# Fitting a nanobody to a helical patch of a TonB domain protein

The chemical problem at this site was how to cover a largely nonpolar surface that also carried a charge. The target, a TonB C-terminal domain-containing protein from Bacteroidota, offered aromatic rings, prolines and helical glycines beside an aspartate, whose carboxylate would need water or hydrogen-bond partners.

Target sequence: MNPDLPVVMVVARDGSRSMFAAAEHSYLREEISKGIPFPDFARICHLEGVVNVRISTDCDGQVTVSDSTGSHPGLLGYVTDCLNSMVLRAEDSKSRDYKLMLKFTMY

Starting nanobody (VHH): QVQLQESGGGLVQAGGSLRLSCAVSGISITNFWMYWYRQAPGKQRELVAIILMNGVPVYADSAKGRFTISRDNTKNTVYLQMDNLKPEDTAVYYCNAADRTGDYWGQGTQVTVSS

Backbone model:
């Protein structure tokens, strides 16, 4: 286990077959995990929890959060701040849609 | 050129209150995670509070229930209201503005709480 990173899980993708998109999910998990490290304020303030988000990527890779819920408003705010400032590698100039879960656990 | 200027520190008796201000220029505070830290002599700098870009505050245990972080976006200024002050709150208080790429620090303001 890596205490500096959240566990990132791709829960569902609207309108796509999950088996065909397996490599895309690995890339997404790695990039999201690296781009949203476990924040120092959460360690110091003993915040743990889950953030569920729906994101879309445009043809330039710009990420937009369209829906979000979480167990703690501080973690929720942190995750959405990070995601809205994130740019992912755009392949084939296609927009895409994902549901993600980020779990922050202190070890 | 980015500048963070803390003010509002001073000497106060235990049980008293102070309001710290961090006036920011060169960046918009709504694009940054805004922190208050403090450092007492001989101790490590510690987190007091953060206000996230969306305005949500988070507090360290030592600050909960006594301190309130807030901001005024039209004045580009962050505040720390400190109530029921204790001698243990004596420290230099620092404002910090951070995003995913880096951060900026103020020079600090001294708060001294006498018993």
């Amino acid at each position: 286990m890596n205490p500096d990173l959240p566990v990132v899980m791709v829960v569902a993708r609207d309108g796509s077959r999950s088996m065909f998109a397996a490599a895309e999910h690995s890339y997404l998990r790695e990039e999201i995990s690296k781009g949203i490290p476990f924040p120092d304020f959460a360690r110091i303030c003993h915040l743990e929890g889950v953030v569920n988000v729906r994101i879309s990527t445009d043809c330039d890779g710009q990420v937009t959060v369209s829906d979000s819920t979480g167990s703690h408003p501080g973690l929720l705010g942190y995750v959405t701040d990070c995601l809205n400032s994130m740019v992912l590698r755009a392949e084939d100039s296609k927009s895409r849609d994902y549901k993600l879960m980020l779990k922050f656990t202190m070890y | 050129q980015v500048q963070l200027q803390e003010s509002g520190g001073g000497l106060v008796q235990a049980g008293g209150s102070l309001r710290l201000s961090c006036a920011v220029s060169g960046i918009s505070i709504t694009n940054f995670w805004m922190y208050w830290y403090r450092q007492a002599p001989g101790k490590q700098r510690e987190l007091v509070a953060i206000i996230l870009m969306n305005g949500v505050p988070v507090y360290a245990d030592s600050a909960k229930g006594r301190f309130t972080i807030s901001r005024d976006n039209t004045k580009n200024t962050v505040y720390l209201q400190m109530d029921n002050l204790k001698p243990e709150d004596t420290a230099v208080y620092y404002c910090n503005a951070a995003d995913r790429t880096g951060d900026y620090w103020g020079q600090g303001t001294q708060v001294t709480v006498s018993s």

Numbering runs sequentially along each chain, without an antibody scheme. All structures and binding effects here came from computation, and none was measured. Each variant was built on the best design so far, the current lead, and compared with it. Mutations always refer to the binder.

## CDR2 along the glycine-bearing helix

N54Y and V56M changed two CDR2 residues: N54 had grazed the target's G77 and D81, and V56 had rested on its P73. The pair was computed to be unfavorable. No reliable binding pose emerged, so the contacts could not explain why, although two larger side chains may have crowded the helix.

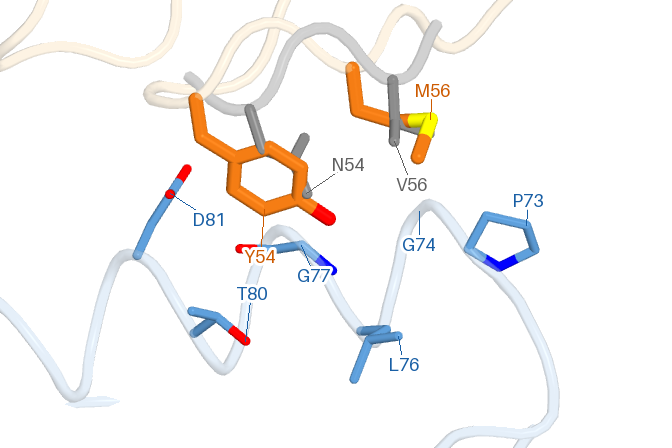
N54Y and V56M near target P73, G77 and D81, with old side chains gray, new ones orange and target residues blue. Here and below, any dashes link polar atoms that lie close in one sampled model; the text counts only contacts that most of the models share.

L52I came with V56A. L52 had lain against the target's F41, G74 and G77, next to the contact between V56 and P73. The computed effect was strongly unfavorable, again without a dependable pose. Isoleucine branches closer to the backbone than leucine, and alanine offers less surface than valine, so either could have spoiled the fit.

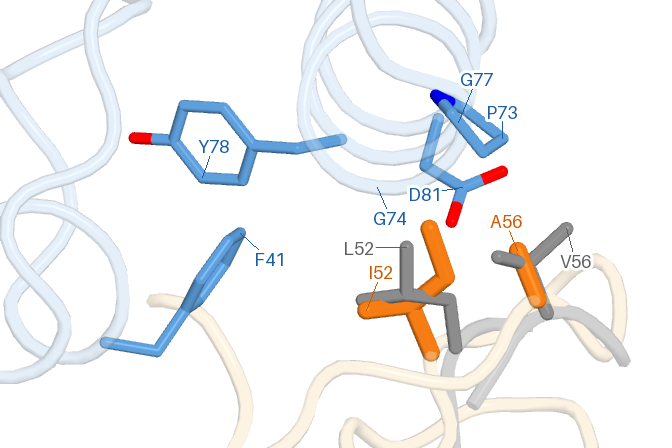
L52I and V56A with target F41, P73, G74 and G77.

## CDR1, CDR3 and the neighboring target surface

W33Y and R100S involved CDR1 and CDR3. W33 had packed against target Y78, D81 and C82 and hydrogen-bonded to D81, whereas R100 had only brushed G35, C82, S85 and M86. This variant was computed to be highly unfavorable and could not be placed with confidence. Tyrosine may have failed to reproduce the indole's breadth and donor position, though serine's share was unknown.

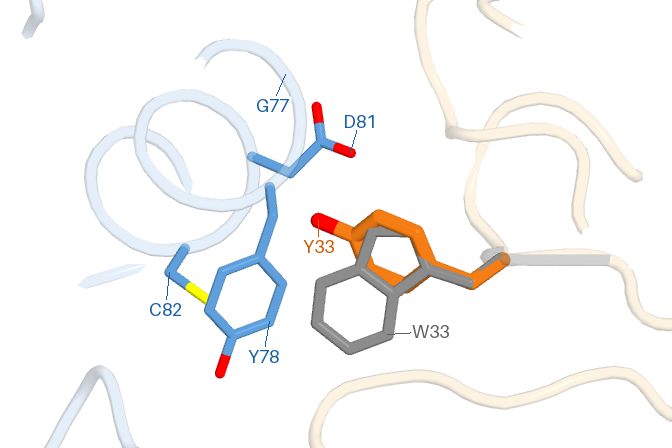
W33Y, laid onto the earlier design's pose, with target Y78, D81 and C82.

T30S and R100L replaced a CDR1 threonine with no steady target contact and that same loosely placed arginine. The combination was computed to be favorable and became the current lead. S30 made no lasting contact either, but L100 settled against the target's P37. Leucine suits a proline's nonpolar ring and is easier to bury than arginine, making it the likelier contributor, though it was not tested alone.

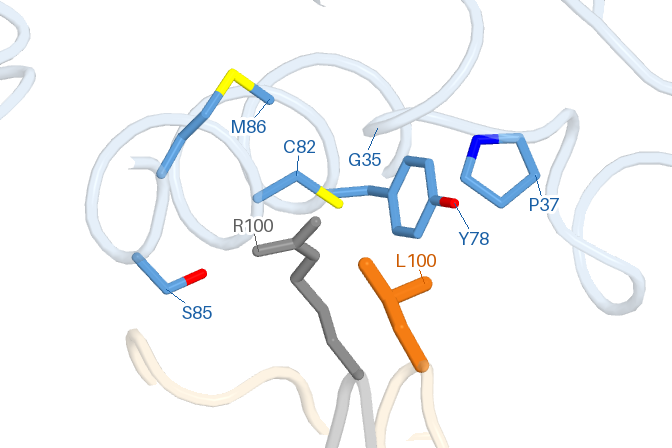
R100L with target G35, P37, Y78 and C82.

## The F41 patch and the aspartate

Y35R and V58I altered two neighbors of the target's F41, which Y35 had skimmed and V58 had packed against. Together they were computed to be very unfavorable. R35 found no steady partner on the target. I58 touched F41 and G74, while the binder's L52 lost F41. The extra bulk may have shifted the packing, and a charge beside this oily patch may have added a cost.

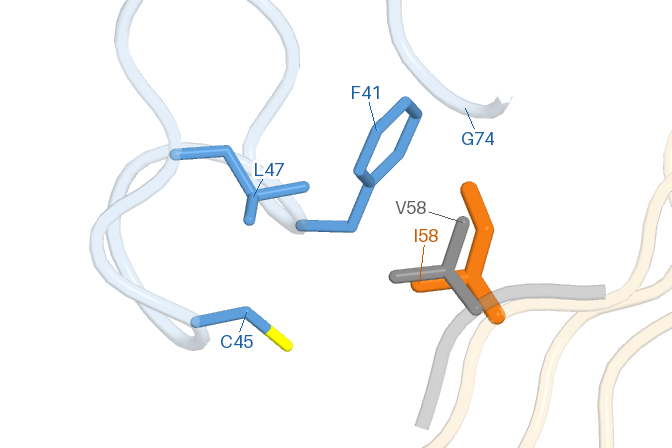
V58I with target F41, C45 and G74.

S28A was paired with N54V. S28 had stayed clear of the target, and N54 had lightly touched its G77, T80 and D81. Computation rated the pair favorable, so the current lead now carried both, along with T30S and R100L. A28 remained uninvolved, but V54 packed against all three residues and its backbone hydrogen-bonded to D81. A compact nonpolar side chain plausibly fitted the space over the glycine and brought the backbone within reach, although S28A could also have contributed.

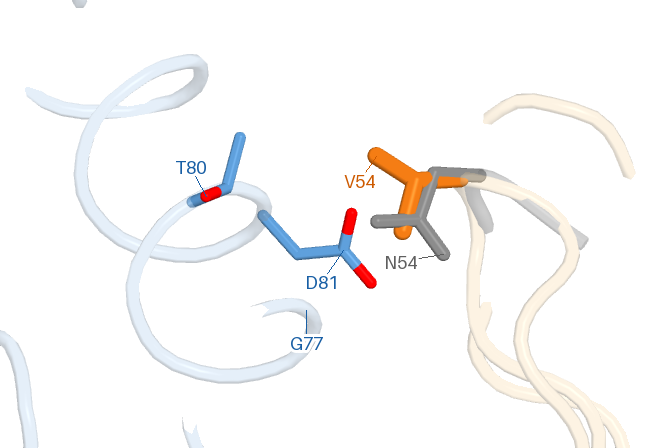
N54V with target G77, T80 and D81.

L52F and Y59F introduced two phenylalanines. In the current lead, L52 lay against target F41, G74, G77 and Y78, and Y59 just reached C45. The result was computed to be strongly unfavorable. F52 kept leucine's partners, but F59 had no steady contact, the binder's V58 lost F41, and its framework L47 lost both F41 and I44. The larger ring at 52 may have pushed those neighbors away.

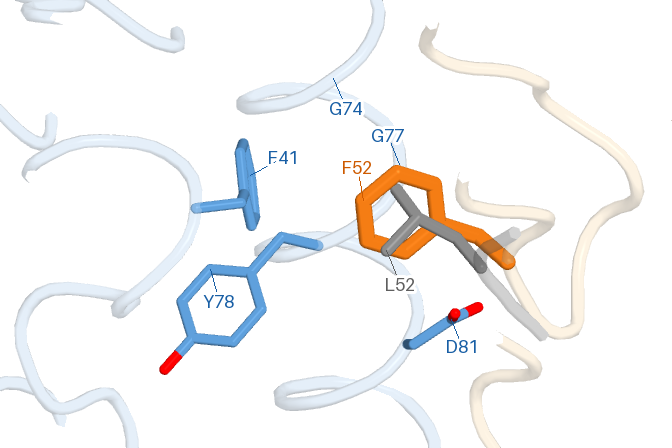
L52F with target F41, G74, G77 and Y78.

V58I returned alongside L100V, at positions that had covered target F41 and C45, and P37, respectively. This variant was computed to be unfavorable. V100 had no persistent contact, probably being too short. I58 exchanged C45 for G74, and the binder's L52 again lost F41, a repeat that implicated the isoleucine in that shift.

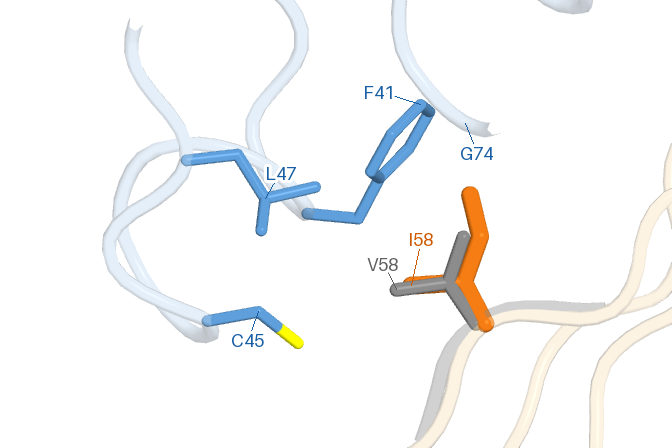
V58I beside target F41, C45 and G74.

W33V and M53R changed two partners of the target's D81. W33 had hydrogen-bonded to it while covering Y78 and C82, and M53 had packed against it and bonded through its backbone. The calculation came out heavily unfavorable, with no trustworthy pose. Valine lacks the indole's surface and NH group, and placing arginine near the aspartate apparently did not compensate.

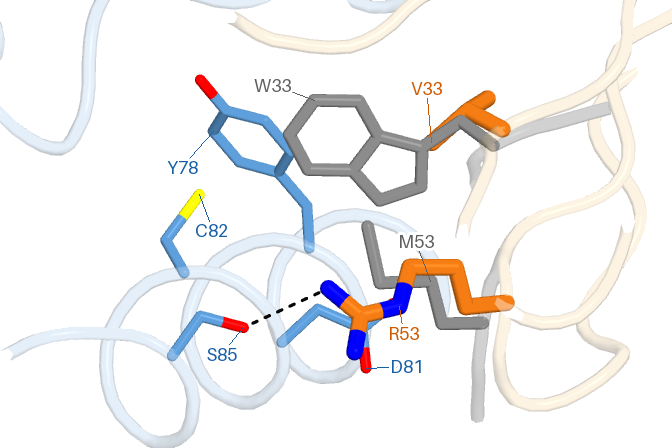
W33V and M53R with target Y78, D81 and C82.

## The prolines and the center of the helix

V56L and L100I concerned the residues resting on the target's P73 and P37, respectively. Their joint effect was computed to be very unfavorable. L56 retained P73, but I100 only grazed G35. Elsewhere, the binder's L52 lost Y78 and its V54 stopped packing on D81. A longer residue at 56 may have tilted CDR2 while isoleucine missed its proline.

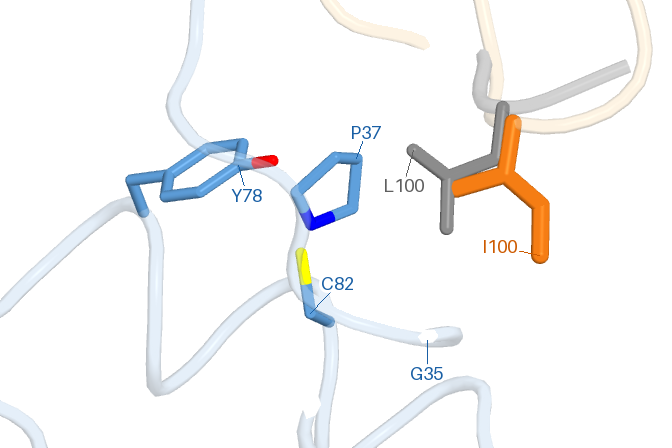
L100I with target G35, P37 and Y78.

L52M and V54N replaced the leucine spanning target F41, G74, G77 and Y78 and the valine on G77, T80 and D81. The computed outcome was sharply unfavorable. M52 kept all four partners, whereas N54 slipped back to glancing contacts without the backbone hydrogen bond. That supported a role for valine, though methionine's flexibility may also have cost something.

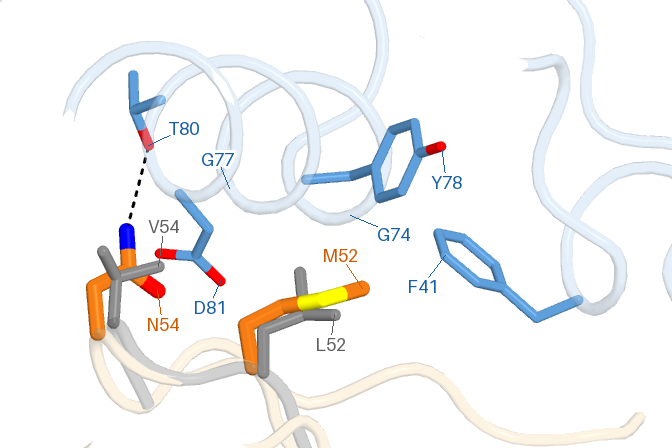
L52M and V54N with target F41, G77, T80 and D81.

L52I was next combined with M53K, altering the same central leucine and the methionine lying against target D81. This pairing was computed to be highly unfavorable and yielded no credible pose. Both variants containing I52 had behaved this way, hinting at a poorly placed branch, but each carried a second mutation.

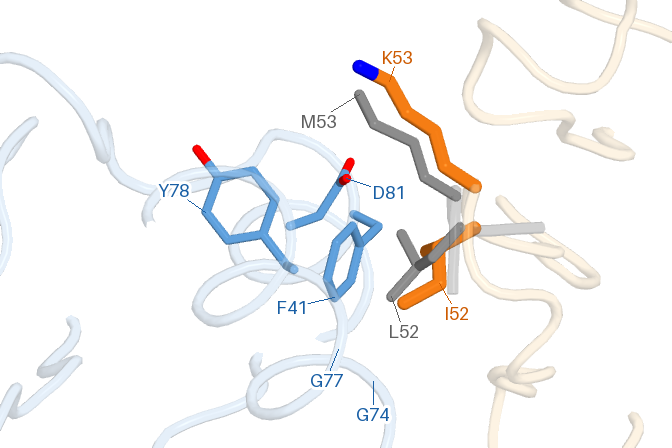
L52I and M53K with target F41, G74, Y78 and D81.

L52M and L100I exchanged the leucines on the target's central helix and on its P37. The variant was computed to be unfavorable. M52 again preserved leucine's contacts, while I100 had no stable partner. Losing P37 was the visible change, suggesting that leucine's shape mattered as well as its hydrophobicity.

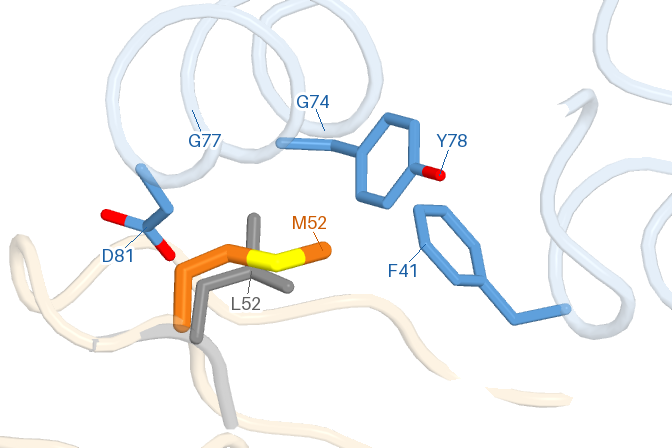
L52M with target F41, G74, G77 and Y78.

M53S and L100Y removed the side chains that had packed on target D81 and P37. A large unfavorable effect was computed, and the pose was uncertain. Serine could in principle keep the backbone hydrogen bond but would cover less surface, and tyrosine may have been too bulky beside the proline. Neither idea could be checked against contacts.

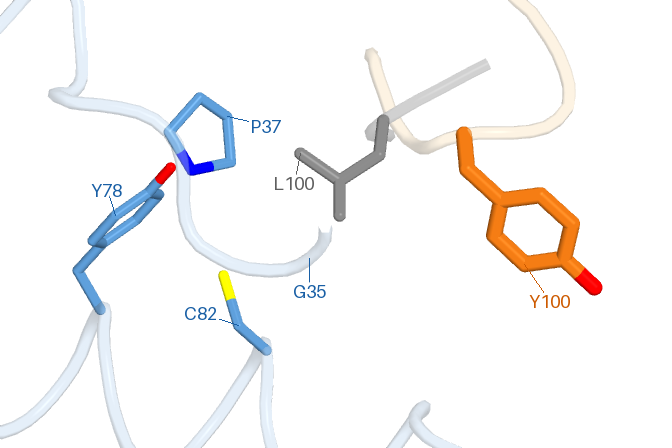
L100Y, laid onto the earlier design's pose, with target G35, P37 and Y78.

## Both sides of the CDR2 hairpin

V54K and V58M lengthened two valines, one on target G77, T80 and D81, the other on F41 and C45. The pair was computed to be unfavorable. K54 scarcely touched D81 despite its opposite charge, and the backbone hydrogen bond disappeared. M58 reached F41, H72 and G74, while the binder's L52 lost F41. The longer chains seemed to trade a close fit for reach.

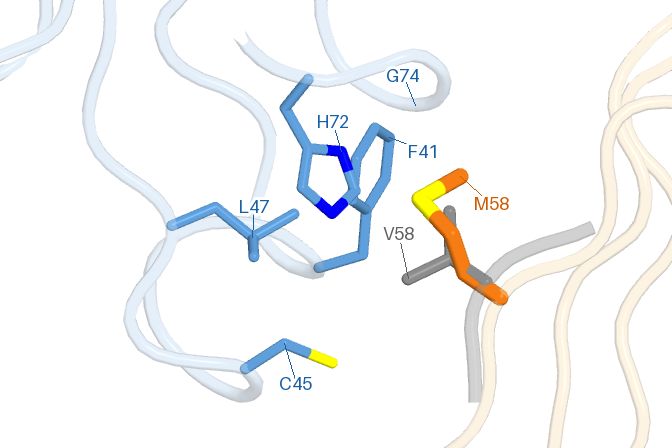
V58M with target F41, C45, H72 and G74.

V58L came with Y59M. V58 had sat on target F41 and C45, and Y59 had brushed C45. Computation marked these mutations as strongly unfavorable. L58 contacted F41 and G74, M59 held no steady contact, and the binder's L47 lost F41. Every larger residue tried at 58 had reached G74 while a neighbor lost F41, suggesting limited room around that ring.

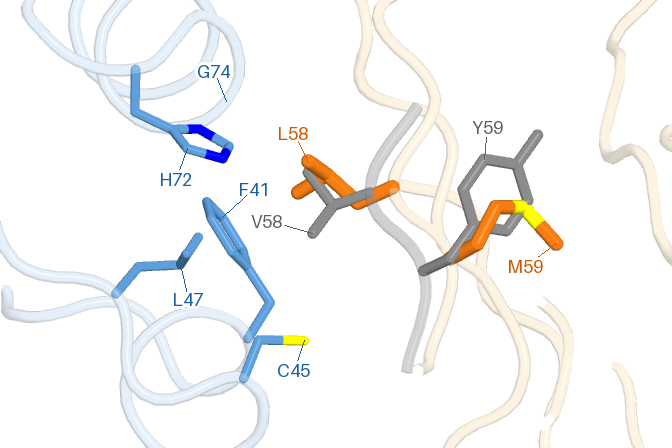
V58L and Y59M with target F41, C45 and G74.

L52Y and V54S put hydroxyl groups where leucine had covered target F41, G74, G77 and Y78 and valine had covered G77, T80 and D81. This was computed to be very unfavorable, and no convincing pose was found. Tyrosine may have overfilled its space while serine supplied too little nonpolar surface.

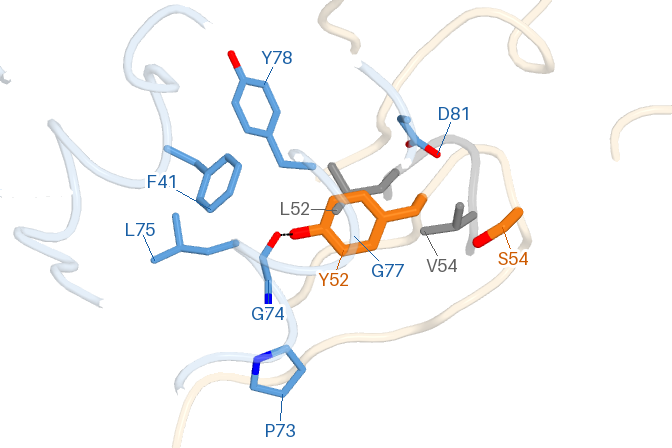
L52Y and V54S with target F41, G74, G77 and D81.

Y35V and V54N changed the tyrosine that skimmed target F41 and the valine that packed beside D81. The variant was computed to be strongly unfavorable, with no reliable pose. Asparagine at 54 had been compatible with a pose in other designs, so Y35 may have supported the interface more than its light contact implied.

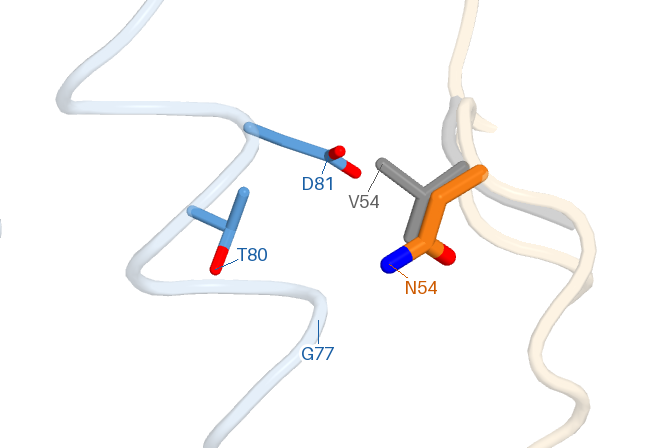
V54N with target G77, T80 and D81.

## The whole interface

The best design carried S28A, T30S, N54V and R100L. It was computed to be far more favorable than the starting nanobody, with a confidently predicted interface.

Final sequence: QVQLQESGGGLVQAGGSLRLSCAVSGIAISNFWMYWYRQAPGKQRELVAIILMVGVPVYADSAKGRFTISRDNTKNTVYLQMDNLKPEDTAVYYCNAADLTGDYWGQGTQVTVSS

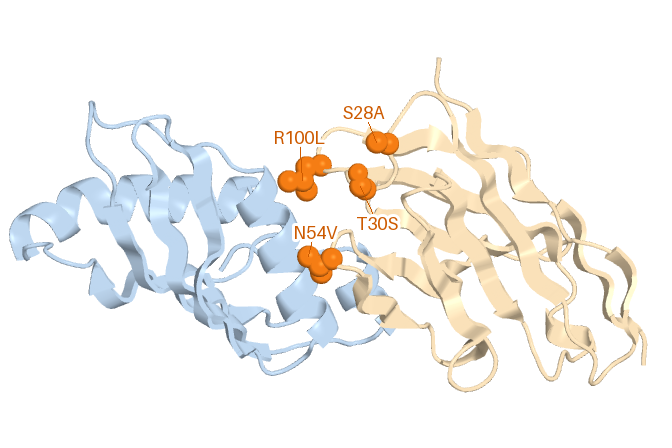
The final complex, with the target pale blue, the binder pale orange and side chains that differ from the start as orange spheres.

The predictions favored closely sized nonpolar side chains around the target's glycine-bearing helix. The binder's L52 occupied the center, over F41, G74, G77 and Y78. Its L47, I50 and V58 also enclosed F41, with L47 reaching I44 and V58 reaching C45. Each target proline had an aliphatic partner, V56 for P73 and L100 for P37.

At the target's D81, the predictions favored neutral hydrogen-bond donors backed by packing: the broad indole of binder W33 and the backbones of M53 and a compact V54.

Because mutations came in pairs, the cautions for single positions remained inferences. The predictions argued against shrinking W33, replacing Y35, enlarging V58, putting aromatics at 52, or adding positive charges at 53 or 54 to meet the aspartate. Even isoleucine was a poor substitute in variants that changed L52 or L100, so the modelled site appeared to want a specific side-chain shape as much as a nonpolar surface.